# A minibinder against an RsmD family RNA methyltransferase

The target is an RsmD family RNA methyltransferase from Candidatus Saccharibacteria bacterium; the sequence shown may be only one domain of it. Its binding site sets a mixed chemical problem. L124, Y125, I129 and F152 offer greasy or aromatic surface, while K122, K130 and R133 carry positive charge and D121, D148 and E149 carry negative charge. Loops also expose backbone polar groups that want hydrogen-bonding partners. A binder has to satisfy all of this at once.

Every structure and every binding effect described here is computed; none has been measured in a laboratory.

Target sequence: MRVISGRLSGRQFSSPGSNHTHPMSEKIRGALFSILGDIEGLSVLDPFSGSGAISIEAASRGAINIVAIDKDKQAYKTIVKSLQSLGLLDLIDVIFGNAITWSNAHKDTQFDIVVLDPPYDKVLYTTLIKLTRHVASSGILVVSLPGDEDGFSLVGFDKITRKSYGDAQLAFYRKIS

The parent is the best design so far, and each candidate is compared with it. The first parent is a 63-residue minibinder that meets the target mainly through its second and third helices.

Starting binder sequence: MLTEKEIKEKVKELKKEVKKNKGNPDKMFDKFDEFEEFIEKEAKYLSDEEYKKINKMVLKALQ

Computed backbone of the complex, before any changes:
């Protein structure tokens, strides 16, 4: 996998070898950050991190206070190894565990950007909706959805845009306040 | 083992509780936890495709 833009542009990092992990393609990841625009100084929550690609790209583009979570042991080990290689261990807080367990322990913690890219055969939509409480006032929520899903509304959020990429789509929301 | 009928009834109950607790996120999230515990108790008996199907039902119910 490759960092697309920012201070680490062109650097490479490992993808996890798990059959249950479906990392976002470089093309879709590039589109995600292009739509987000300037993220310098913004905080990021990546609670289904997988390879760490979202967190690493955000760091390269100037984001700070980044939290990456994954409950898969192989994914966690891969993220840590990538962060060591890229010099990002002080910038990205990597947590091995269940995102809801973390969320229940950190109810008042909020981020400027929350990216939800869960394995939908392992994570219920009720979990995704609960995690939206971590979006700061006027913050951005990004949800990766299966391409055949209808759009959905979220209480307290305005839908900004939706982009389709065949079997996947990205939905962007802004928290109302 | 859960039947499709039992799952549909639980999803219907979830929808009612979410509607009833509109404007109170803490109570709504408690109902999410109850539903998730119910599904996780049975998850080892579900195929990946059955789990995805349940999840789509949940999404539609919460729209």
């Amino acid at each position: 996998m490759r960092v697309i833009s920012g201070r680490l542009s062109g650097r490479q990092f490992s993808s996890p070898g798990s059959n249950h992990t479906h990392p976002m393609s470089e093309k879709i990841r590039g589109a995600l950050f292009s739509i987000l625009g300037d993220i310098e100084g913004l905080s990021v929550l990546d609670p289904f991190s997988g390879s760490g690609a979202i967190s690493i790209e955000a760091a390269s583009r100037g984001a700070i206070n980044i939290v990456a979570i994954d409950k898969d042991k192989q994914a966690y080990k891969t993220i840590v190894k990538s962060l060591q290689s890229l010099g990002l261990l002080d910038l990205i807080d990597v947590i091995f565990g269940n995102a809801i367990t973390w969320s229940n322990a950190h109810k008042d913690t909020q981020f400027d950007i929350v990216v939800l890219d869960p394995p939908y055969d392992k994570v219920l939509y009720t979990t995704l909706i609960k995690l939206t409480r971590h979006v700061a006032s006027s913050g951005i929520l990004v949800v990766s959805l299966p391409g055949d899903e209808d759009g959905f509304s979220l209480v307290g959020f305005d839908k900004i845009t939706r982009k389709s990429y065949g079997d996947a789509q990205l939905a962007f929301y802004r928290k109302i306040s | 083992m859960l039947t499709e009928k039992e799952i549909k009834e639980k999803v219907k109950e979830l929808k009612k509780e979410v509607k009833k607790n509109k404007g109170n996120p803490d109570k709504m999230f408690d109902k999410f936890d109850e539903f998730e515990e119910f599904i996780e108790k049975e998850a080892k008996y579900l195929s990946d495709e059955e789990y995805k199907k349940i999840n789509k039902m949940v999404l539609k119910a919460l729209q």

1. What happens if Q63→V replaces a polar side chain with a greasy one at the binder's C-terminal end? In the parent, Q63 packs against target F152 and hydrogen-bonds to the backbone of S153. The replacement is expected to reduce affinity, so the parent stays. V63 still packs on F152 but has no hydrogen bond to S153, and binder D48 also loses its salt bridge with K122. A likely reason is that valine cannot answer the loop's polar backbone.

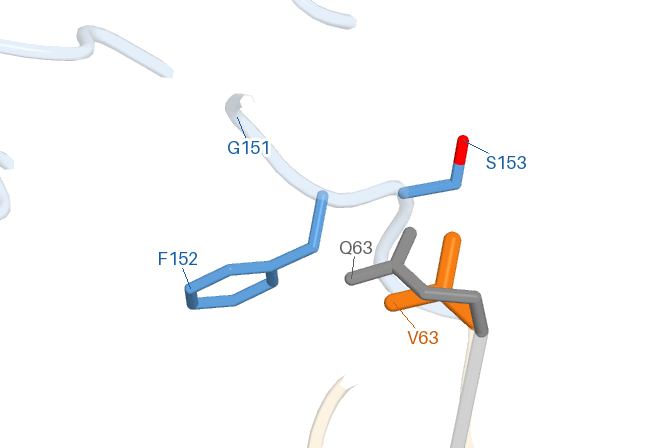
With the old side chain in gray, the new one in orange and the target in blue, this close-up shows Q63→V near G151, F152 and S153. Only one of the repeated predictions is pictured each time, with dashes for its possible hydrogen bonds; some don't hold up in repeat predictions, and the text doesn't count them.

2. Can larger aromatic groups serve at two positions at once, in D33→F/Y51→W? Binder D33 forms a salt bridge with target K130. Binder Y51 packs along D121, K122, V123 and L124 and hydrogen-bonds to the backbone of K122. Together the replacements are expected to reduce affinity, and the parent is kept. Neither new side chain is placed reliably by the modelling. Phenylalanine has no charge to offer K130, which may contribute, but the pair cannot be separated here.

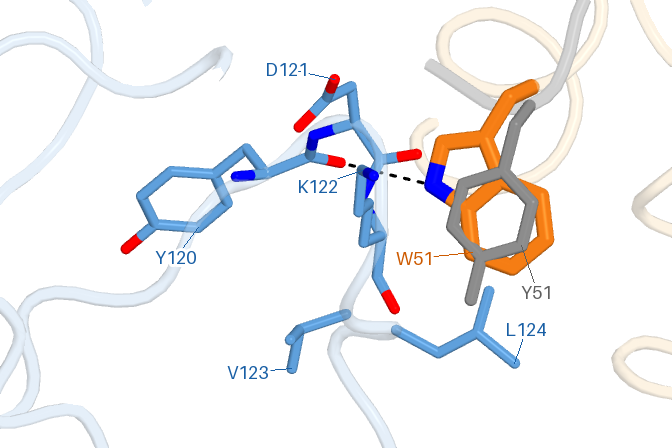
Close-up of Y51→W with target residues Y120, D121, K122, V123 and L124.

3. How does the parent respond to V58→I/Q63→N, one side chain slightly longer and the other slightly shorter? V58 makes only marginal contact with target Y125 and T126, while Q63 has the F152 and S153 contacts already described. This candidate is expected to enhance affinity and becomes the new parent. I58 now packs on L124 and T126, and N63 hydrogen-bonds to the backbone of both G151 and S153 while packing on F152 and S153. Extra greasy contact and better-matched polarity are both plausible causes; the test does not divide the credit.

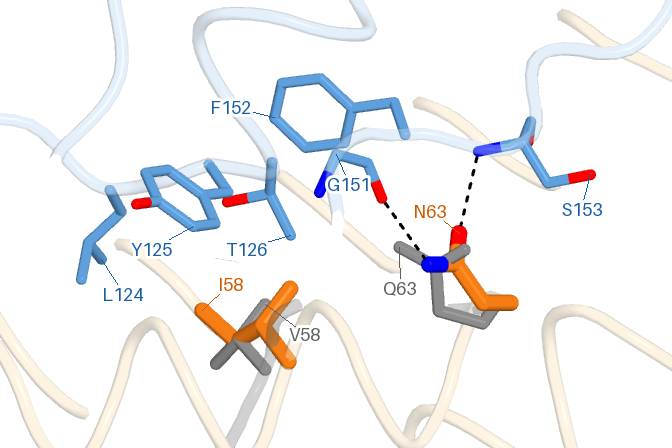
Close-up of V58→I and Q63→N with target residues L124, Y125, T126, G151, F152 and S153.

4. Does binder position 36 need its negative charge, or will E36→N do? E36 packs on target L124 and T126 and hydrogen-bonds to T126 and T127, including the backbone of T127. The replacement is expected to enhance affinity by a large margin, and it is carried forward. N36 keeps contact with L124 and its hydrogen bonds to T126 and T127, while binder D26 gains a salt bridge with R133. Perhaps a smaller, neutral polar group suits these uncharged neighbors better.

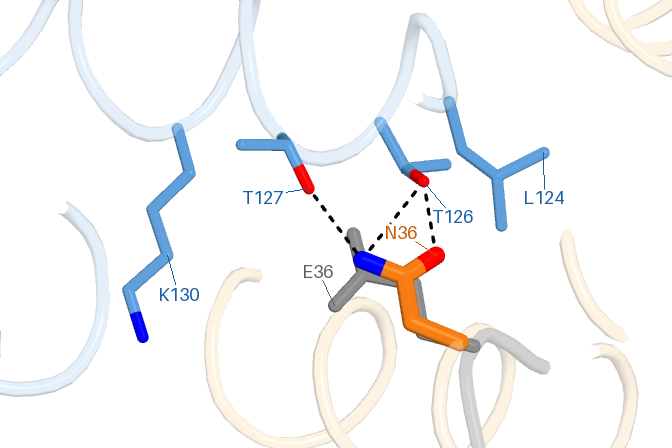
Close-up of E36→N with target residues L124, T126, T127 and K130.

5. What if two acids give way to greasy residues, in D33→L/D48→I? D33 pairs with target K130; D48 pairs with K122, though it also sits close to the like-charged D121. Affinity is expected to fall greatly, and the parent stays. L33 only grazes I100 and N104, and I48 packs on D121 alone. The likely cost is two lost charge pairs with lysines, though how much each contributes remains unknown.

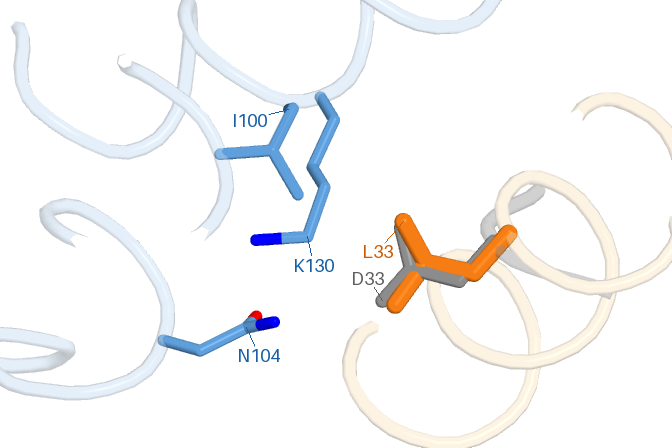
Close-up of D33→L with target residues I100, N104 and K130.

6. Could an acid at position 29 exploit the basic patch, in L14→M/F29→D? L14 lies at the margin of the interface near target T126, whereas F29 packs on K130 and R133. The candidate is expected to reduce affinity severely and is set aside. Yet M14 packs on T126, and D29 both touches K130 and R133 and forms a salt bridge with R133. The contacts therefore look respectable and do not explain the drop; loss of the bulky aromatic ring is one possibility.

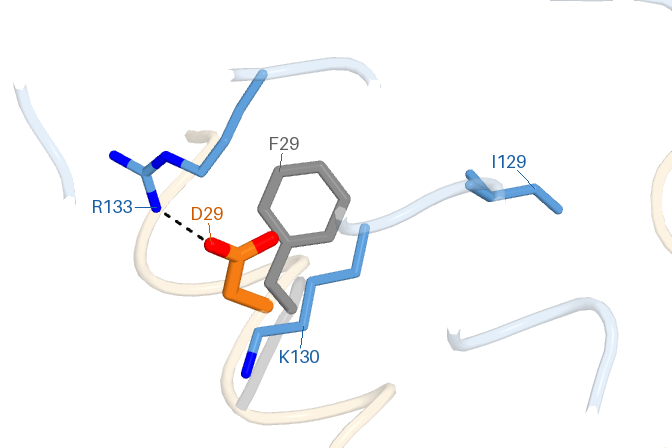
Close-up of F29→D with target residues I129, K130 and R133.

7. Does L14 matter, given how little it touches? L14→A tests this alone, trimming a side chain that has only slight contact with target T126. A large reduction in affinity is expected, so the parent is unchanged. A14 makes no lasting contact with the target, and binder K56 loses a salt bridge with E149. So small a direct contact hardly accounts for the result; leucine's greasy bulk may matter within the binder itself.

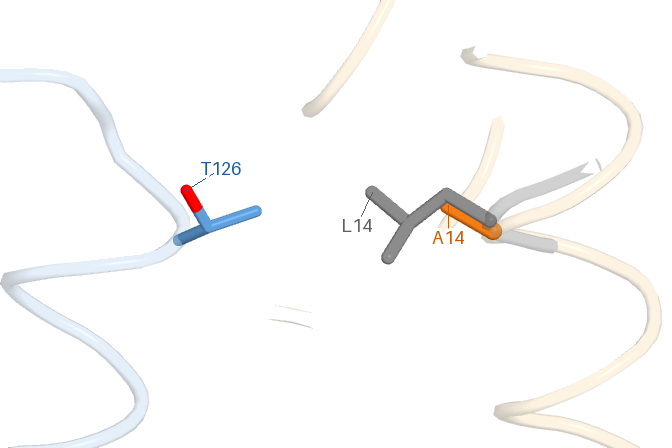
Close-up of L14→A with target residue T126.

8. Is lysine's full charge needed at position 52, or will K52→H serve? K52 forms a salt bridge with target D148. Affinity is expected to stay about level, and the parent is retained. H52 moves its attention to D121, packing on it and hydrogen-bonding to it. One polar contact with an acid may roughly stand in for another.

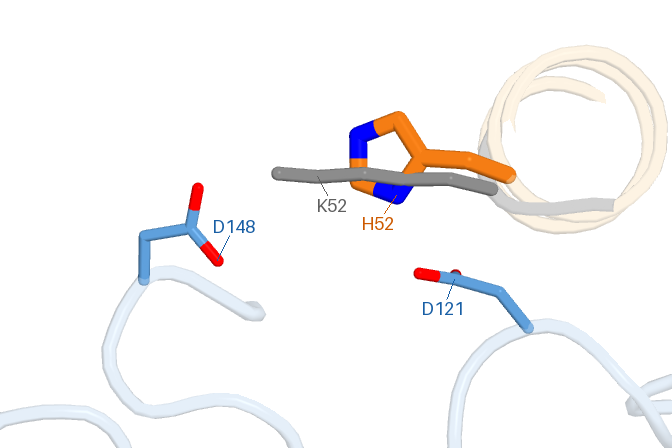
Close-up of K52→H with target residues D121 and D148.

9. What does a single added hydroxyl do in F32→Y? F32 packs on target T126 and I129. The replacement is expected to enhance affinity, and Y32 enters the new parent. It keeps both contacts, while elsewhere N36 packs on T126 and Y51 on Y120; in exchange, I58 loses its packing on L124 and T126. The ring's retained aromatic surface fits the preserved contacts, but they do not clearly explain the gain.

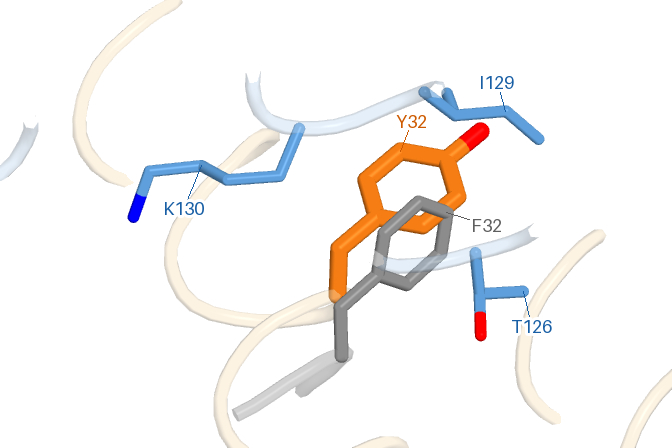
Close-up of F32→Y with target residues T126, I129 and K130.

10. Can a small greasy residue replace the tyrosine in Y51→V? Y51 packs across target Y120, D121, K122, V123 and L124 and hydrogen-bonds to the backbone of K122. The change is expected to reduce affinity, leaving the parent in place. V51 reaches only D121 and K122, with no hydrogen bond. Valine is probably too small, and too nonpolar, to do tyrosine's work.

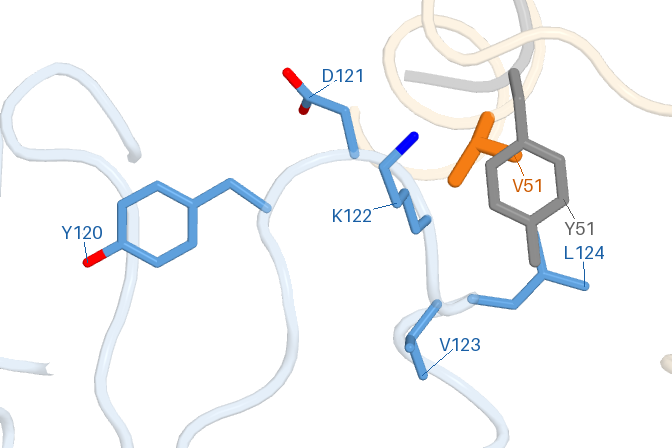
Close-up of Y51→V with target residues Y120, D121, K122, V123 and L124.

11. What if that position carries a positive charge instead, in D30→E/Y51→K? D30 makes slight contact with target K107, and Y51 has the broad contacts just listed. This candidate is expected to reduce affinity by a wide margin and is not adopted. Neither E30 nor K51 holds a steady contact with the target. Lysine's charge probably sits poorly near K122, although D30→E may share the blame.

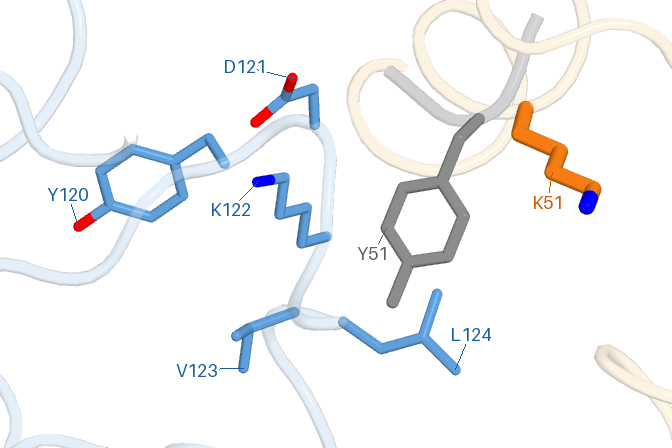
Close-up of Y51→K with target residues Y120, D121, K122, V123 and L124.

12. Would a large aromatic group gain surface at position 55, in N55→W? N55 packs on target L124 and Y125 and hydrogen-bonds to the backbone of Y120, V123 and Y125. A steep loss of affinity is expected, and the parent remains. The model gives W55 no dependable placement. Tryptophan is much bulkier than asparagine and probably cannot fit where those three hydrogen bonds were made.

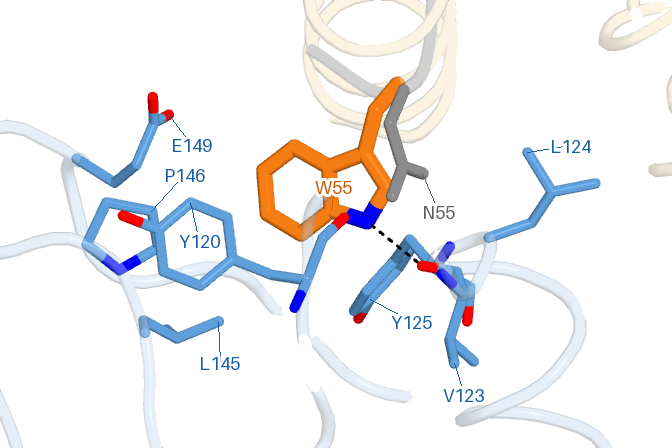
Close-up of N55→W with target residues Y120, V123, L124, Y125, L145, P146 and E149.

13. How much does one phenylalanine contribute, if F35→A removes its ring? F35 packs on target T126. The truncation is expected to reduce affinity greatly, and it is not kept. A35 has no clearly resolved position against the target. The missing greasy bulk is the likely cause.

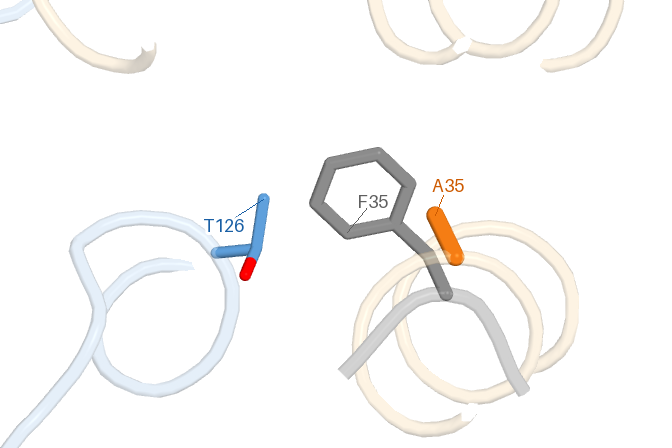
Close-up of F35→A with target residue T126.

14. Does K56 need its charge, or is K56→S enough? K56 forms a salt bridge with target D148. Expected affinity is essentially unchanged, so the parent stands. S56 hydrogen-bonds to E149 instead, and this small polar contact may offset the lost charge pair.

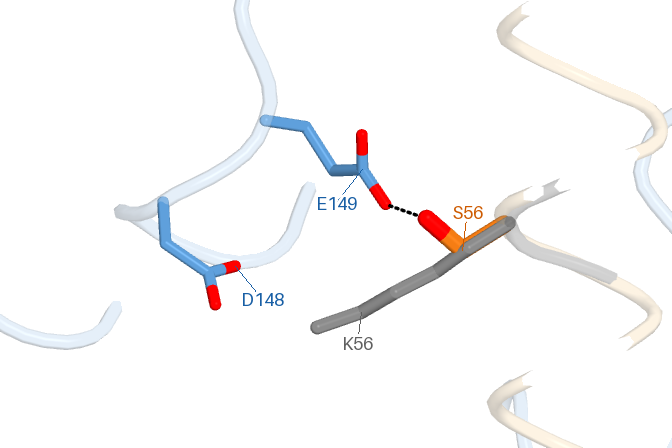
Close-up of K56→S with target residues D148 and E149.

15. Can a new acid recruit R133, in P25→D? P25 sits at the edge of the interface, with only slight contact with target R133. The replacement is expected to leave affinity much as it was, and it is not carried forward. D25 touches R133 just as lightly and forms no salt bridge, so its charge appears to go unused.

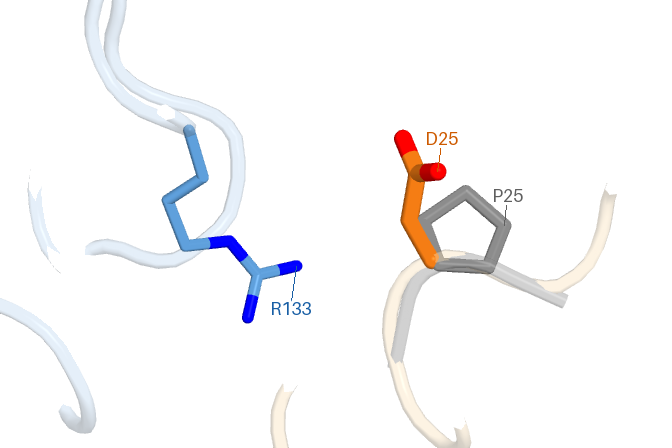
Close-up of P25→D with target residue R133.

16. What follows from F29→V/N63→Q, one ring lost and one amide lengthened? F29 packs on target K130 and R133; N63 hydrogen-bonds to S153 and to the backbone of G151 and S153. Affinity is expected to drop sharply, and the parent is kept. V29 only skims K130 and R133, while Q63 has weak contacts from E149 to F152 and no hydrogen bond. Valine's smaller surface may be part of the cause, but the two effects are not isolated.

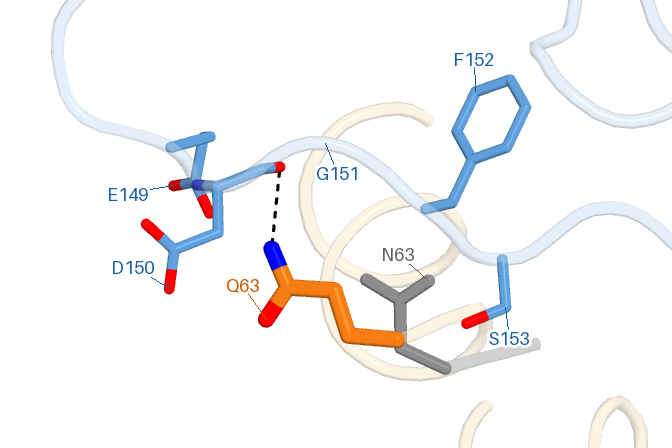
Close-up of N63→Q with target residues E149, D150, G151, F152 and S153.

17. Could L59→R win a charge pair without losing its packing? L59 packs on target Y125, E149 and F152. The replacement is expected to reduce affinity heavily, and the parent is unchanged. R59 does form a salt bridge with E149 and still packs on Y125 and F152, but binder Y51 loses its hydrogen bond to the backbone of K122. Placing a charge among aromatic neighbors probably costs more than the new pair returns.

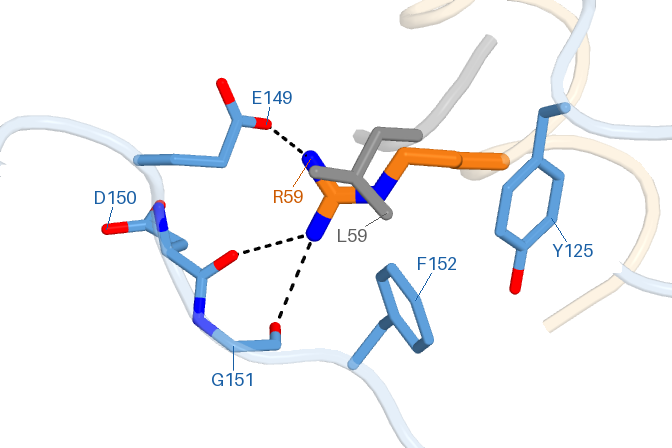
Close-up of L59→R with target residues Y125, E149, D150, G151 and F152.

The overall best is therefore the parent carrying F32→Y, E36→N, V58→I and Q63→N, with a predicted affinity far above that of the starting binder.

Final binder sequence: MLTEKEIKEKVKELKKEVKKNKGNPDKMFDKYDEFNEFIEKEAKYLSDEEYKKINKMILKALN

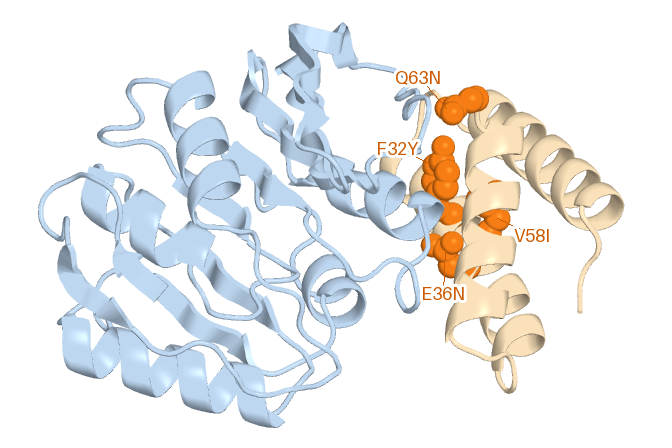
The whole final complex, with the target in pale blue, the binder in pale orange and side chains that differ from the start as orange spheres.

What does this target want from a binder? The predictions favor greasy bulk at F35 and L59, facing T126 and the Y125/F152 surface, and an aromatic ring at position 32, where tyrosine is preferred to phenylalanine. L14 also needs its bulk, despite hardly touching the target. F29 appears to belong by K130 and R133, though both of its replacements came with a second edit.

Polar side chains are favored where they meet specific partners: N36 at T126 and T127, and N55 at the backbone of Y120, V123 and Y125. Y51 combines ring and hydrogen bond, and valine alone is a poor substitute. Asparagine at 63 looks suitable for the G151 and S153 backbone, but its own share of the gain is unproven. Acids at D33 and D48 plausibly answer K130 and K122, again on evidence from paired edits.

Positions 25, 52 and 56 tolerate the changes tried. The things to avoid are a charge at 59, a bulky ring at 55, and trust in a new salt bridge as proof of improvement.